The starting design was a 90-residue helical minibinder directed at a bacterial VapC ribonuclease.

Target sequence: MTFNFESVPVVVDASAAIELLGGDAGWTEMFDRWVTEDRMLLAPAHFLAEVANGQLIGQRVPAADVASRLERLLAAGMQLADRGLPGLLEAITLADRHRLTVYDALYLQLALDVDGQLATLDRDLARAATAEDVTLAA

Starting binder sequence: STPYWLLYFLARKVDKENAKSSLNLMNRVADGDDGDDDDEDLEKLKAFLERVLKFVEKEMKKGGYDKEELEQVKDFIEETLEEIEERLAQ

Modelled complex:
């Protein structure tokens, strides 16, 4: 499996992933297109726990199904990106500037790192991304 | 597996204009695809990867990134350079 480095990376947040994994037709179509285009699909390291929590607690998806869904995301080619403390320090600055949680700001920080797009349903995160000149993928 | 996001990030820091095309060729060489790439393209890729490798080694001394992931990027570059040398030696 290879990636197309000529296309723009997509950073996918937990809100978008939860809709995709829950079967939303629009998010499924967009994600399938990104996979077909071999786009680099990225999320911060805490993404899997955030998605798992949203499904298990928020949507009451059975635990075995949550695990299977997470495995499908990774099998589709999503990579977890973590710059360690330097990335976190940048995210803290973004969180303070835009009144985001640090967890949300890590998605924006990653998108800035890779000159990527951001896929999110969170309006506050989308607004911050636009303010930082990060294009929304959806 | 190889942290392609980090390879991409570092390659763009080294040479933003040529990073994407060079990394796409690197993928083909690393996967064993027997494309129609000529020696001139392989020589350019070699030079590019040597510059990225120097930058990776510099960053490893600084400690600014995950050391294990930097090592994986370094290993991938070195393996690709070996394959390029084999092709050029034909």
């Amino acid at each position: 499996m290879t990636f197309n480095f000529e296309s723009v990376p997509v950073v996918v947040d937990a809100s978008a992933a939860i809709e995709l994994l829950g079967g939303d037709a629009g998010w499924t179509e967009m994600f399938d297109r990104w996979v077909t285009e071999d786009r680099m699909l990225l999320a911060p390291a805490h993404f899997l726990a955030e998605v798992a929590n949203g499904q298990l607690i928020g949507q009451r998806v059975p635990a075995a199904d949550v695990a299977s869904r997470l495995e499908r995301l990774l099998a589709a080619g999503m990579q977890l990106a973590d710059r360690g403390l330097p990335g976190l320090l940048e995210a803290i600055t973004l969180a303070d500037r835009h009144r985001l949680t640090v967890y949300d700001a890590l998605y924006l920080q990653l998108a800035l790192d890779v000159d990527g797009q951001l896929a999110t349903l969170d309006r506050d995160l989308a607004r911050a991304a636009t303010a930082e000149d990060v294009t929304l993928a959806a | 597996s190889t942290p392609y996001w980090l390879l991409y990030f570092l390659a763009r820091k080294v040479d933003k204009e040529n990073a994407k095309s060079s990394l796409n060729l690197m993928n083909r060489v690393a996967d064993g695809d027997d494309g129609d790439d000529d020696d001139e393209d392989l020589e350019k890729l070699k030079a590019f990867l040597e510059r990225v490798l120097k930058f990776v080694e510099k960053e490893m001394k600084k400690g600014g990134y995950d050391k294990e992931e930097l090592e994986q990027v370094k290993d991938f570059i070195e393996e690709t350079l070996e394959e390029i040398e084999e092709r050029l030696a034909q």

The binder sat mainly on its first two helices. In helix 1, Y4 and Y8 lay against target F5, W5 covered target L42, A81 and R83, and F9 met target R83 and D113. Binder R12 and K16 formed salt bridges with target D115. Along helix 2, L23, N24 and N27 followed the target's N-terminal loop, while the binder loop residue Y65 touched target R83.

Every structure and every effect on binding described here was computed, not measured. Each step was compared with the incumbent, the best design up to that point.

## Step 1: R12K

R12K replaced a helix 1 arginine that was salt-bridged to target D115. Computed binding stayed about level, and the arginine remained. Lysine kept the salt bridge and hydrogen-bonded to the backbone of target D113, suggesting that either flexible, positive side chain suited this acidic patch.

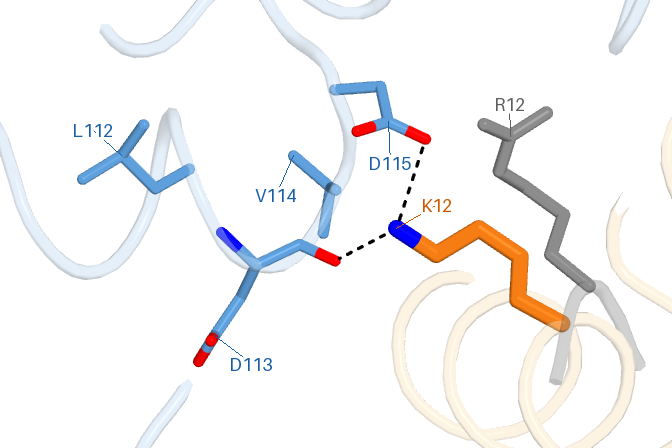
R12K beside target D113, V114 and D115, with the old side chain in gray, the new one in orange and target residues in blue. The close-ups each come from a single predicted structure, whose polar contacts are dashed; only those that persist from model to model count as bonds in the text.

## Step 2: G64I

Binder G64, in a loop, only grazed target R83. With G64I, predicted binding was essentially unchanged, so the incumbent stood. Isoleucine reached target P86, but this peripheral nonpolar contact apparently added little.

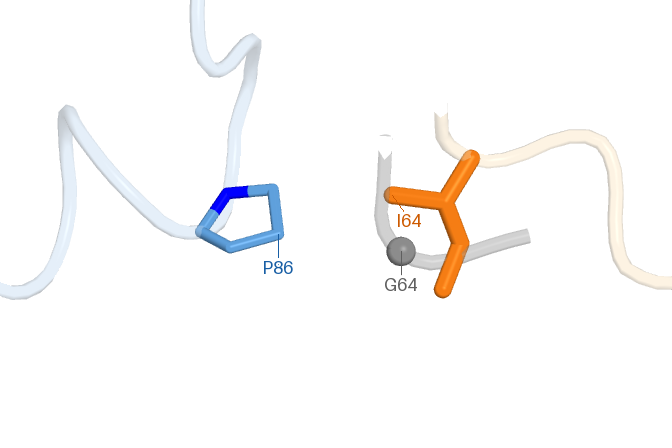
G64I near target P86.

## Step 3: F9G

F9G removed the helix 1 ring that rested against target R83 and D113. The variant was a poorer predicted binder and was dropped. It could not be placed reliably on the target. Glycine probably cost both the ring's contact surface and some helix stability.

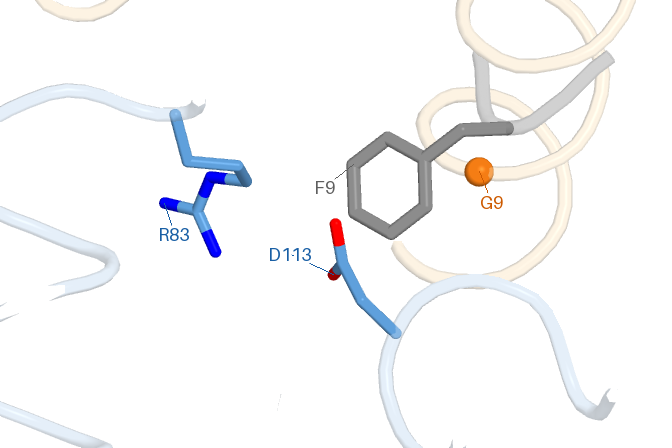
F9G with target R83 and D113.

## Step 4: G64V

G64V put a small branched side chain on the binder loop glycine that skimmed target R83. Computed binding hardly moved, and glycine stayed. Like isoleucine, valine touched target P86 to no evident benefit.

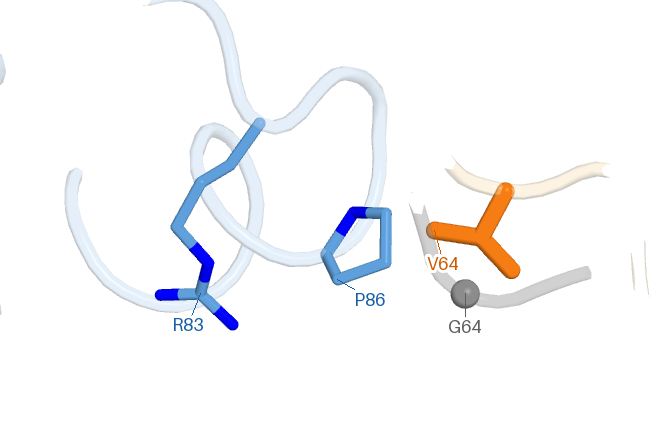
G64V near target R83 and P86.

## Step 5: Y8F/K20Y/N24I

Y8F/K20Y/N24I altered both contact helices. Binder Y8 had lain against target F5, M40 and V114, K20 had brushed target F5, E6 and S7, and N24 had touched target F5 and hydrogen-bonded to its backbone.

Computed binding went down, and the set was discarded. No dependable binding arrangement emerged. Isoleucine cannot make asparagine's side-chain hydrogen bond, which is one plausible cause, but none of the three substitutions was tested alone.

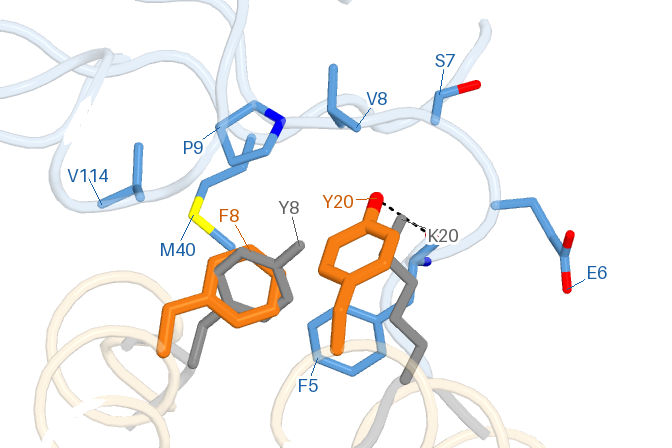
Y8F and K20Y around target F5, E6, M40 and V114.

## Step 6: Y4H

Binder Y4, early in helix 1, leaned on target F3 and F5. Y4H made little difference to predicted binding and was not adopted. Histidine held both contacts, and binder D31 gained a hydrogen bond to target T2. A smaller, more polar ring seemed adequate here.

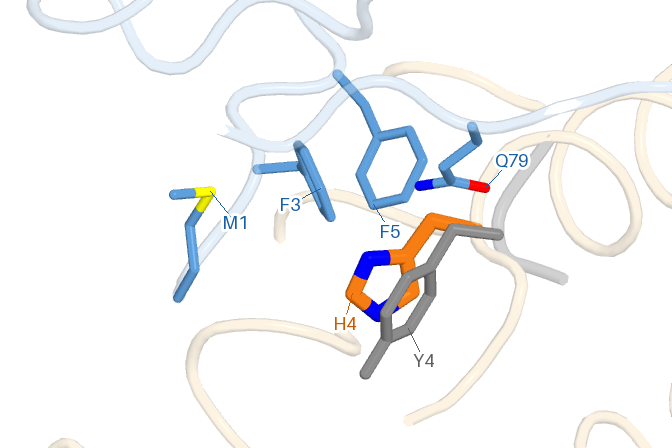
Y4H against target F3 and F5.

## Step 7: K20R

K20R exchanged one positive residue for another in helix 2, where lysine had lightly touched target F5, E6 and S7. The variant was a comparable predicted binder, leaving the incumbent in place. Arginine settled against target F5, but the closer contact seemed to count for little.

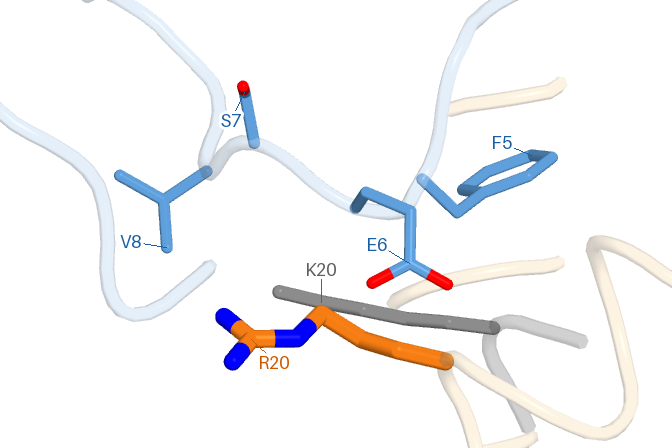
K20R alongside target F5, E6 and S7.

## Step 8: S21D

S21D added a negative charge to helix 2, at a serine in faint contact with target E6. Computed binding held roughly steady, and serine was retained. The aspartate sat close to the like-charged E6, and binder Y4 lost contact with target F5. These changes do not explain the level result, although solvent may have screened the repulsion.

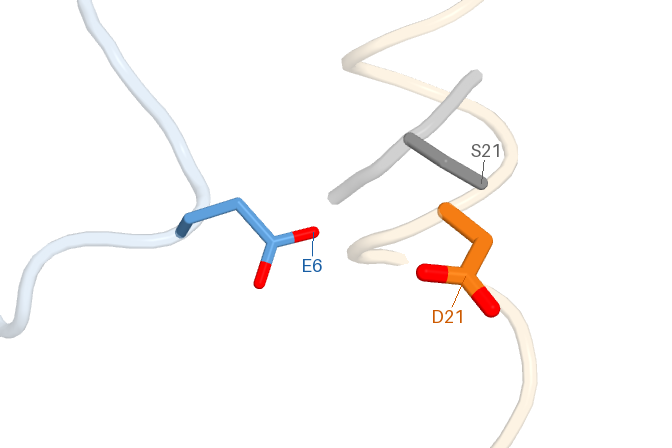
S21D next to target E6.

## Step 9: Y4R/R12I/L23M

Before Y4R/R12I/L23M, binder Y4 touched target F3 and F5, R12 paired with target D115, and L23 rested on target F5. Together the substitutions left predicted binding about where it was, and none was carried forward.

Binder R4 lay against target F3 and M40 and engaged target D38 through a salt bridge and a backbone hydrogen bond. I12 gave up D115 for target V114, while M23 stayed on F5. Binder T2 and F76 also reached target M1, and binder N27 met target F3. The new contacts may have offset the lost salt bridge, but the individual effects could not be separated.

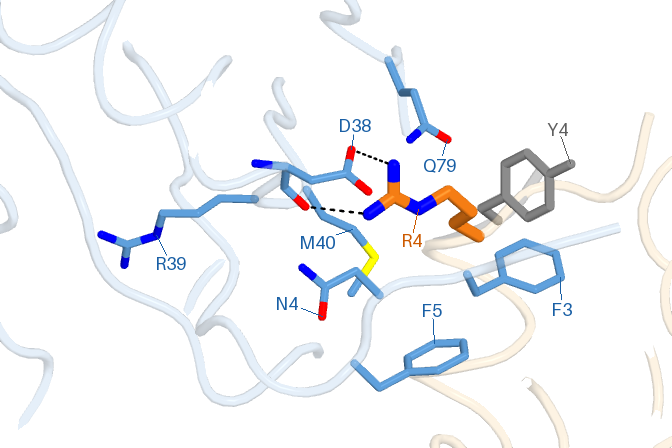
Y4R among target F3, D38 and M40.

## Step 10: F9Y

F9Y added a hydroxyl to the binder ring lying against target R83 and D113. Computed binding went up sharply, and this design became the incumbent.

Tyrosine kept both contacts, and binder N24 gained a hydrogen bond to target N4. A ring with a polar tip plausibly suits these charged neighbors better than a purely nonpolar one, though the contacts seen at this step did not fully explain so large a gain.

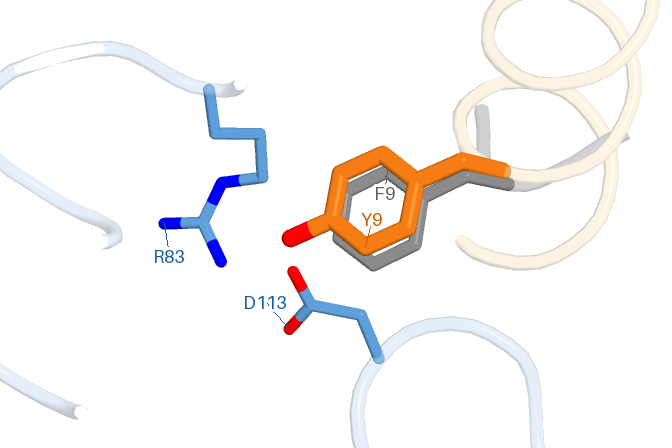
F9Y against target R83 and D113.

## Step 11: Y9D

Y9D swapped the new tyrosine, still against target R83 and D113, for a short acid. The result was a far poorer predicted binder, so tyrosine stayed. The complex no longer had a well-defined arrangement. Aspartate might have paired with R83, but it offered no ring and could have been repelled by D113. As with glycine, the loss of aromatic surface was a likely cause.

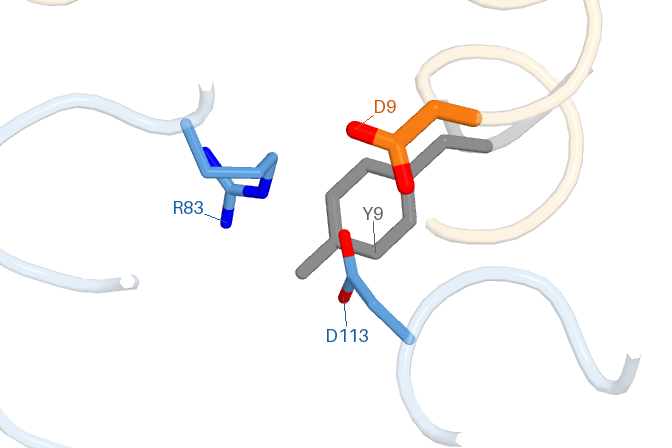
Y9D with target R83 and D113.

## Step 12: N27Q/Y65F/E69K

N27Q/Y65F/E69K touched three parts of the binder. In the incumbent, N27 of helix 2 contacted target T2 and F5 and hydrogen-bonded to the backbone of target F3. Loop residue Y65 now only grazed target R83, and E69 of helix 4 just reached target D82.

The combination was a better predicted binder, and all three substitutions entered the incumbent. Q27 kept the T2 contact and the F3 hydrogen bond, F65 lay more fully against R83, and K69 made no lasting target contact. Closer packing on R83 or removal of an acid near D82 could have helped, but no single substitution could be credited.

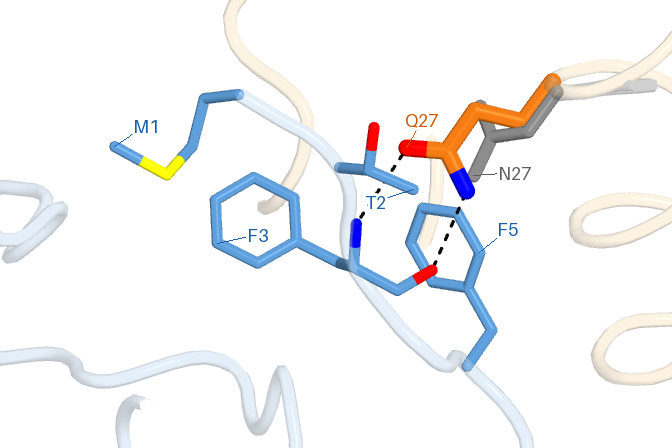
N27Q beside target T2, F3 and F5.

## Step 13: Y8P

Binder Y8 occupied a nonpolar patch formed by target F5, P9, M40 and V114. With Y8P, computed binding went down steeply, and the variant was rejected. Its position on the target was uncertain. Proline removed the large ring and, lacking a backbone amide hydrogen, probably disturbed helix 1 as well.

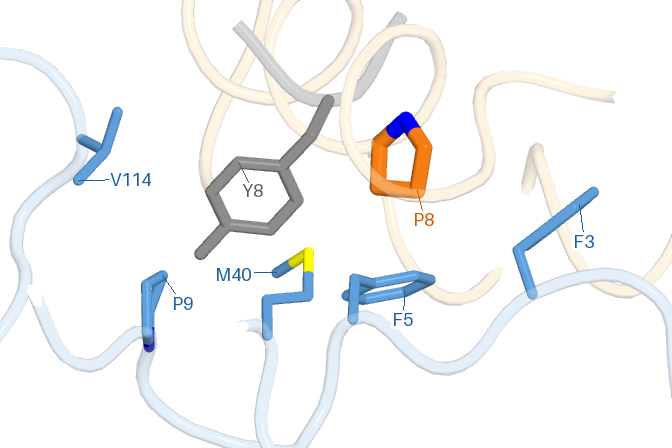
Y8P with target F5, P9, M40 and V114.

## Step 14: A47E

A47E changed a helix 3 residue that had no persistent contact with the target. Predicted binding was much the same, and alanine was kept. The glutamate also stayed clear of the interface, which likely explains the indifference.

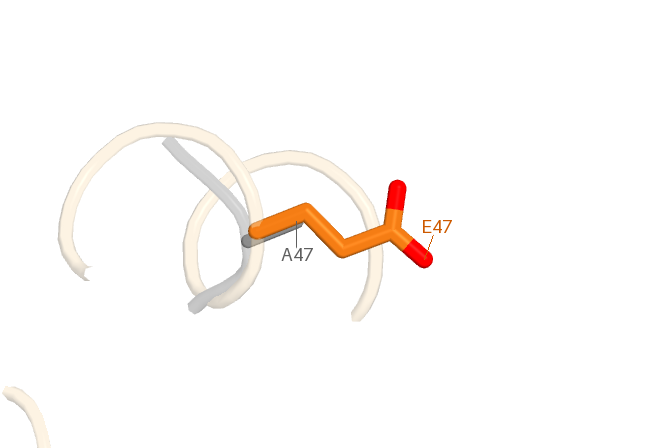
A47E, with no target residue close enough to be drawn.

## Step 15: E79K

E79K reversed a charge in helix 4, at a binder position that did not engage the target. Computed binding showed no real change, and the incumbent stood. Lysine found no partner either, so the charge here seemed to matter little.

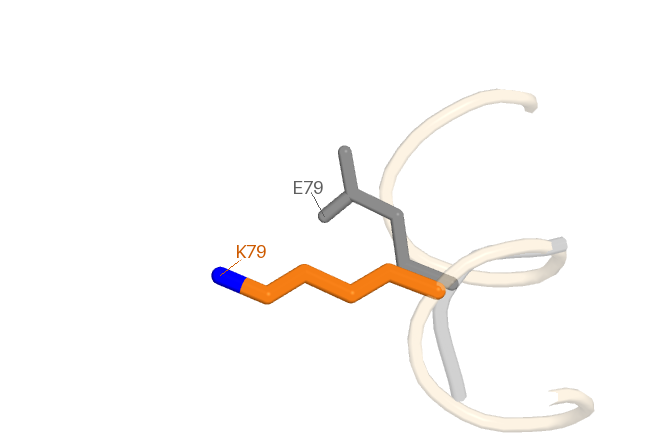
E79K, with no target residue within drawing range.

## Step 16: G64N

G64N returned to the binder loop glycine, which now brushed target R83 and P86. Computed binding went up, and asparagine joined the incumbent.

It made no stable target contact, so direct interactions did not explain the gain. Asparagine tolerates the unusual backbone angles often taken by glycine better than isoleucine or valine does, and it may have steadied the loop bearing F65. Those two residues were tried in an earlier design, however, so the comparison is imperfect.

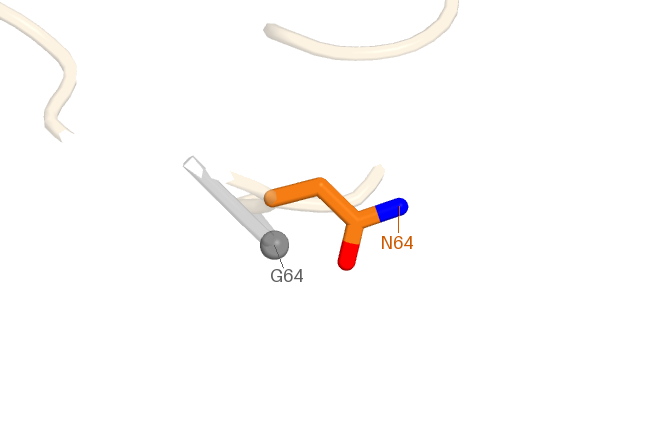
G64N, with no target residue near enough to show.

## Step 17: R12Y

R12Y placed a neutral aromatic residue where binder R12 had formed a salt bridge with target D115. This made a much poorer predicted binder, and arginine was retained.

Tyrosine touched and hydrogen-bonded to D115, but the charge pairing was gone, and binder K16 lost its own salt bridge to D115. That wider loss may explain why tyrosine fared badly when lysine, and isoleucine within a combination, had been tolerated.

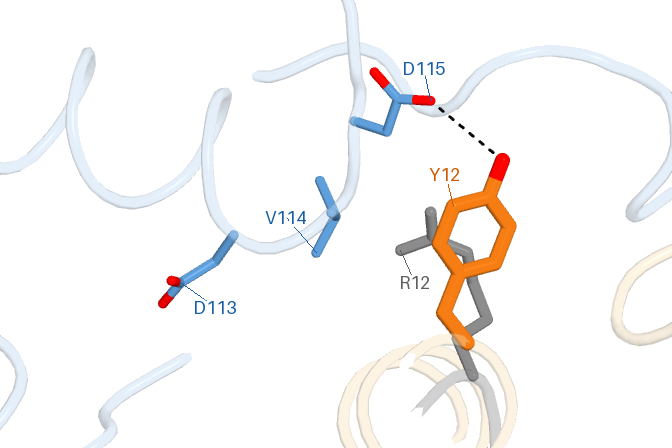
R12Y near target D113, V114 and D115.

## Step 18: Y8M

Y8M offered a flexible nonpolar side chain in place of the binder ring contacting target F5, P9, M40 and V114. Computed binding went down by a wide margin, and the incumbent was unchanged.

Methionine reached F5, M40 and V114 but missed P9. Elsewhere, binder K16 lost its salt bridge to target D115, and binder Q27 slipped off target T2. Hydrophobicity alone was apparently insufficient, and the broad, rigid tyrosine may have helped to seat the whole interface.

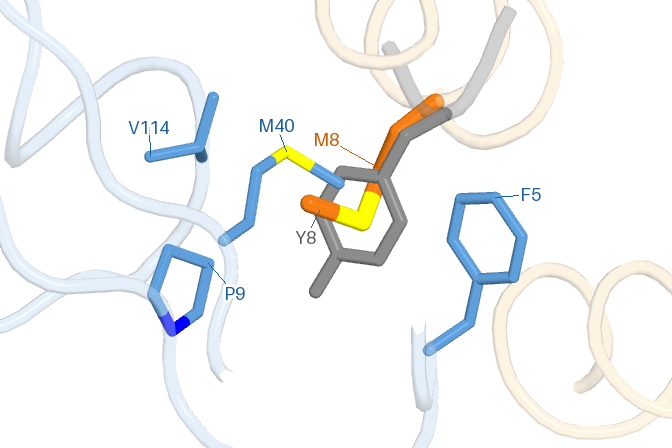
Y8M against target F5, P9, M40 and V114.

## The final design

The best design was the incumbent from step 16, carrying F9Y/N27Q/G64N/Y65F/E69K. It was a far better predicted binder than the starting design, and its interface was modelled with confidence. In that model, binder Y9 also hydrogen-bonded to target R83, a plausible use for the added hydroxyl.

Final binder sequence: STPYWLLYYLARKVDKENAKSSLNLMQRVADGDDGDDDDEDLEKLKAFLERVLKFVEKEMKKGNFDKEKLEQVKDFIEETLEEIEERLAQ

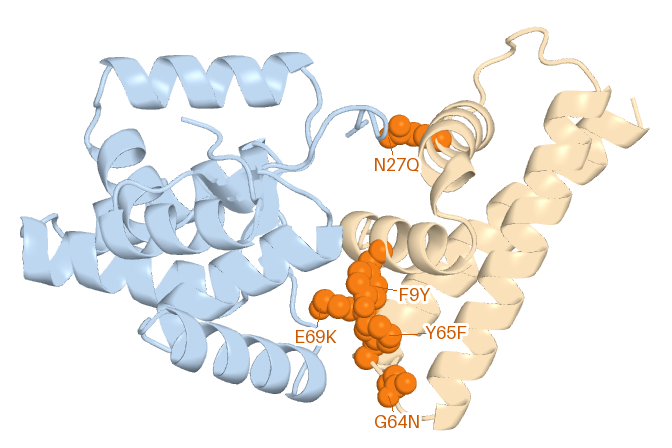
The whole final complex, with the target in pale blue, the binder in pale orange and side chains that differ from the start as orange spheres.

## What the target wants

The predictions favor an aromatic face on helix 1: tyrosine at binder position 8 for the patch of target F5, P9, M40 and V114, and tyrosine at position 9 against target R83 and D113. Binder W5 covered target L42, Q79 and A81 to R83, but was never varied. Position 4 was more forgiving and accepted histidine.

Beside these rings, the models favor positive side chains at binder positions 12 and 16 facing target D115, with arginine or lysine serving at 12. Along helix 2, the best design used the amides N24 and Q27 to hydrogen-bond to the target's N-terminal backbone and L23 to cover target F5. In the binder loop, asparagine was favored at 64, next to an F65 that lay against target R83.

The predictions argue against proline or methionine at binder position 8, glycine or aspartate at 9, and tyrosine at 12. Branched nonpolar residues at 64 and charge changes away from the interface brought no computed benefit.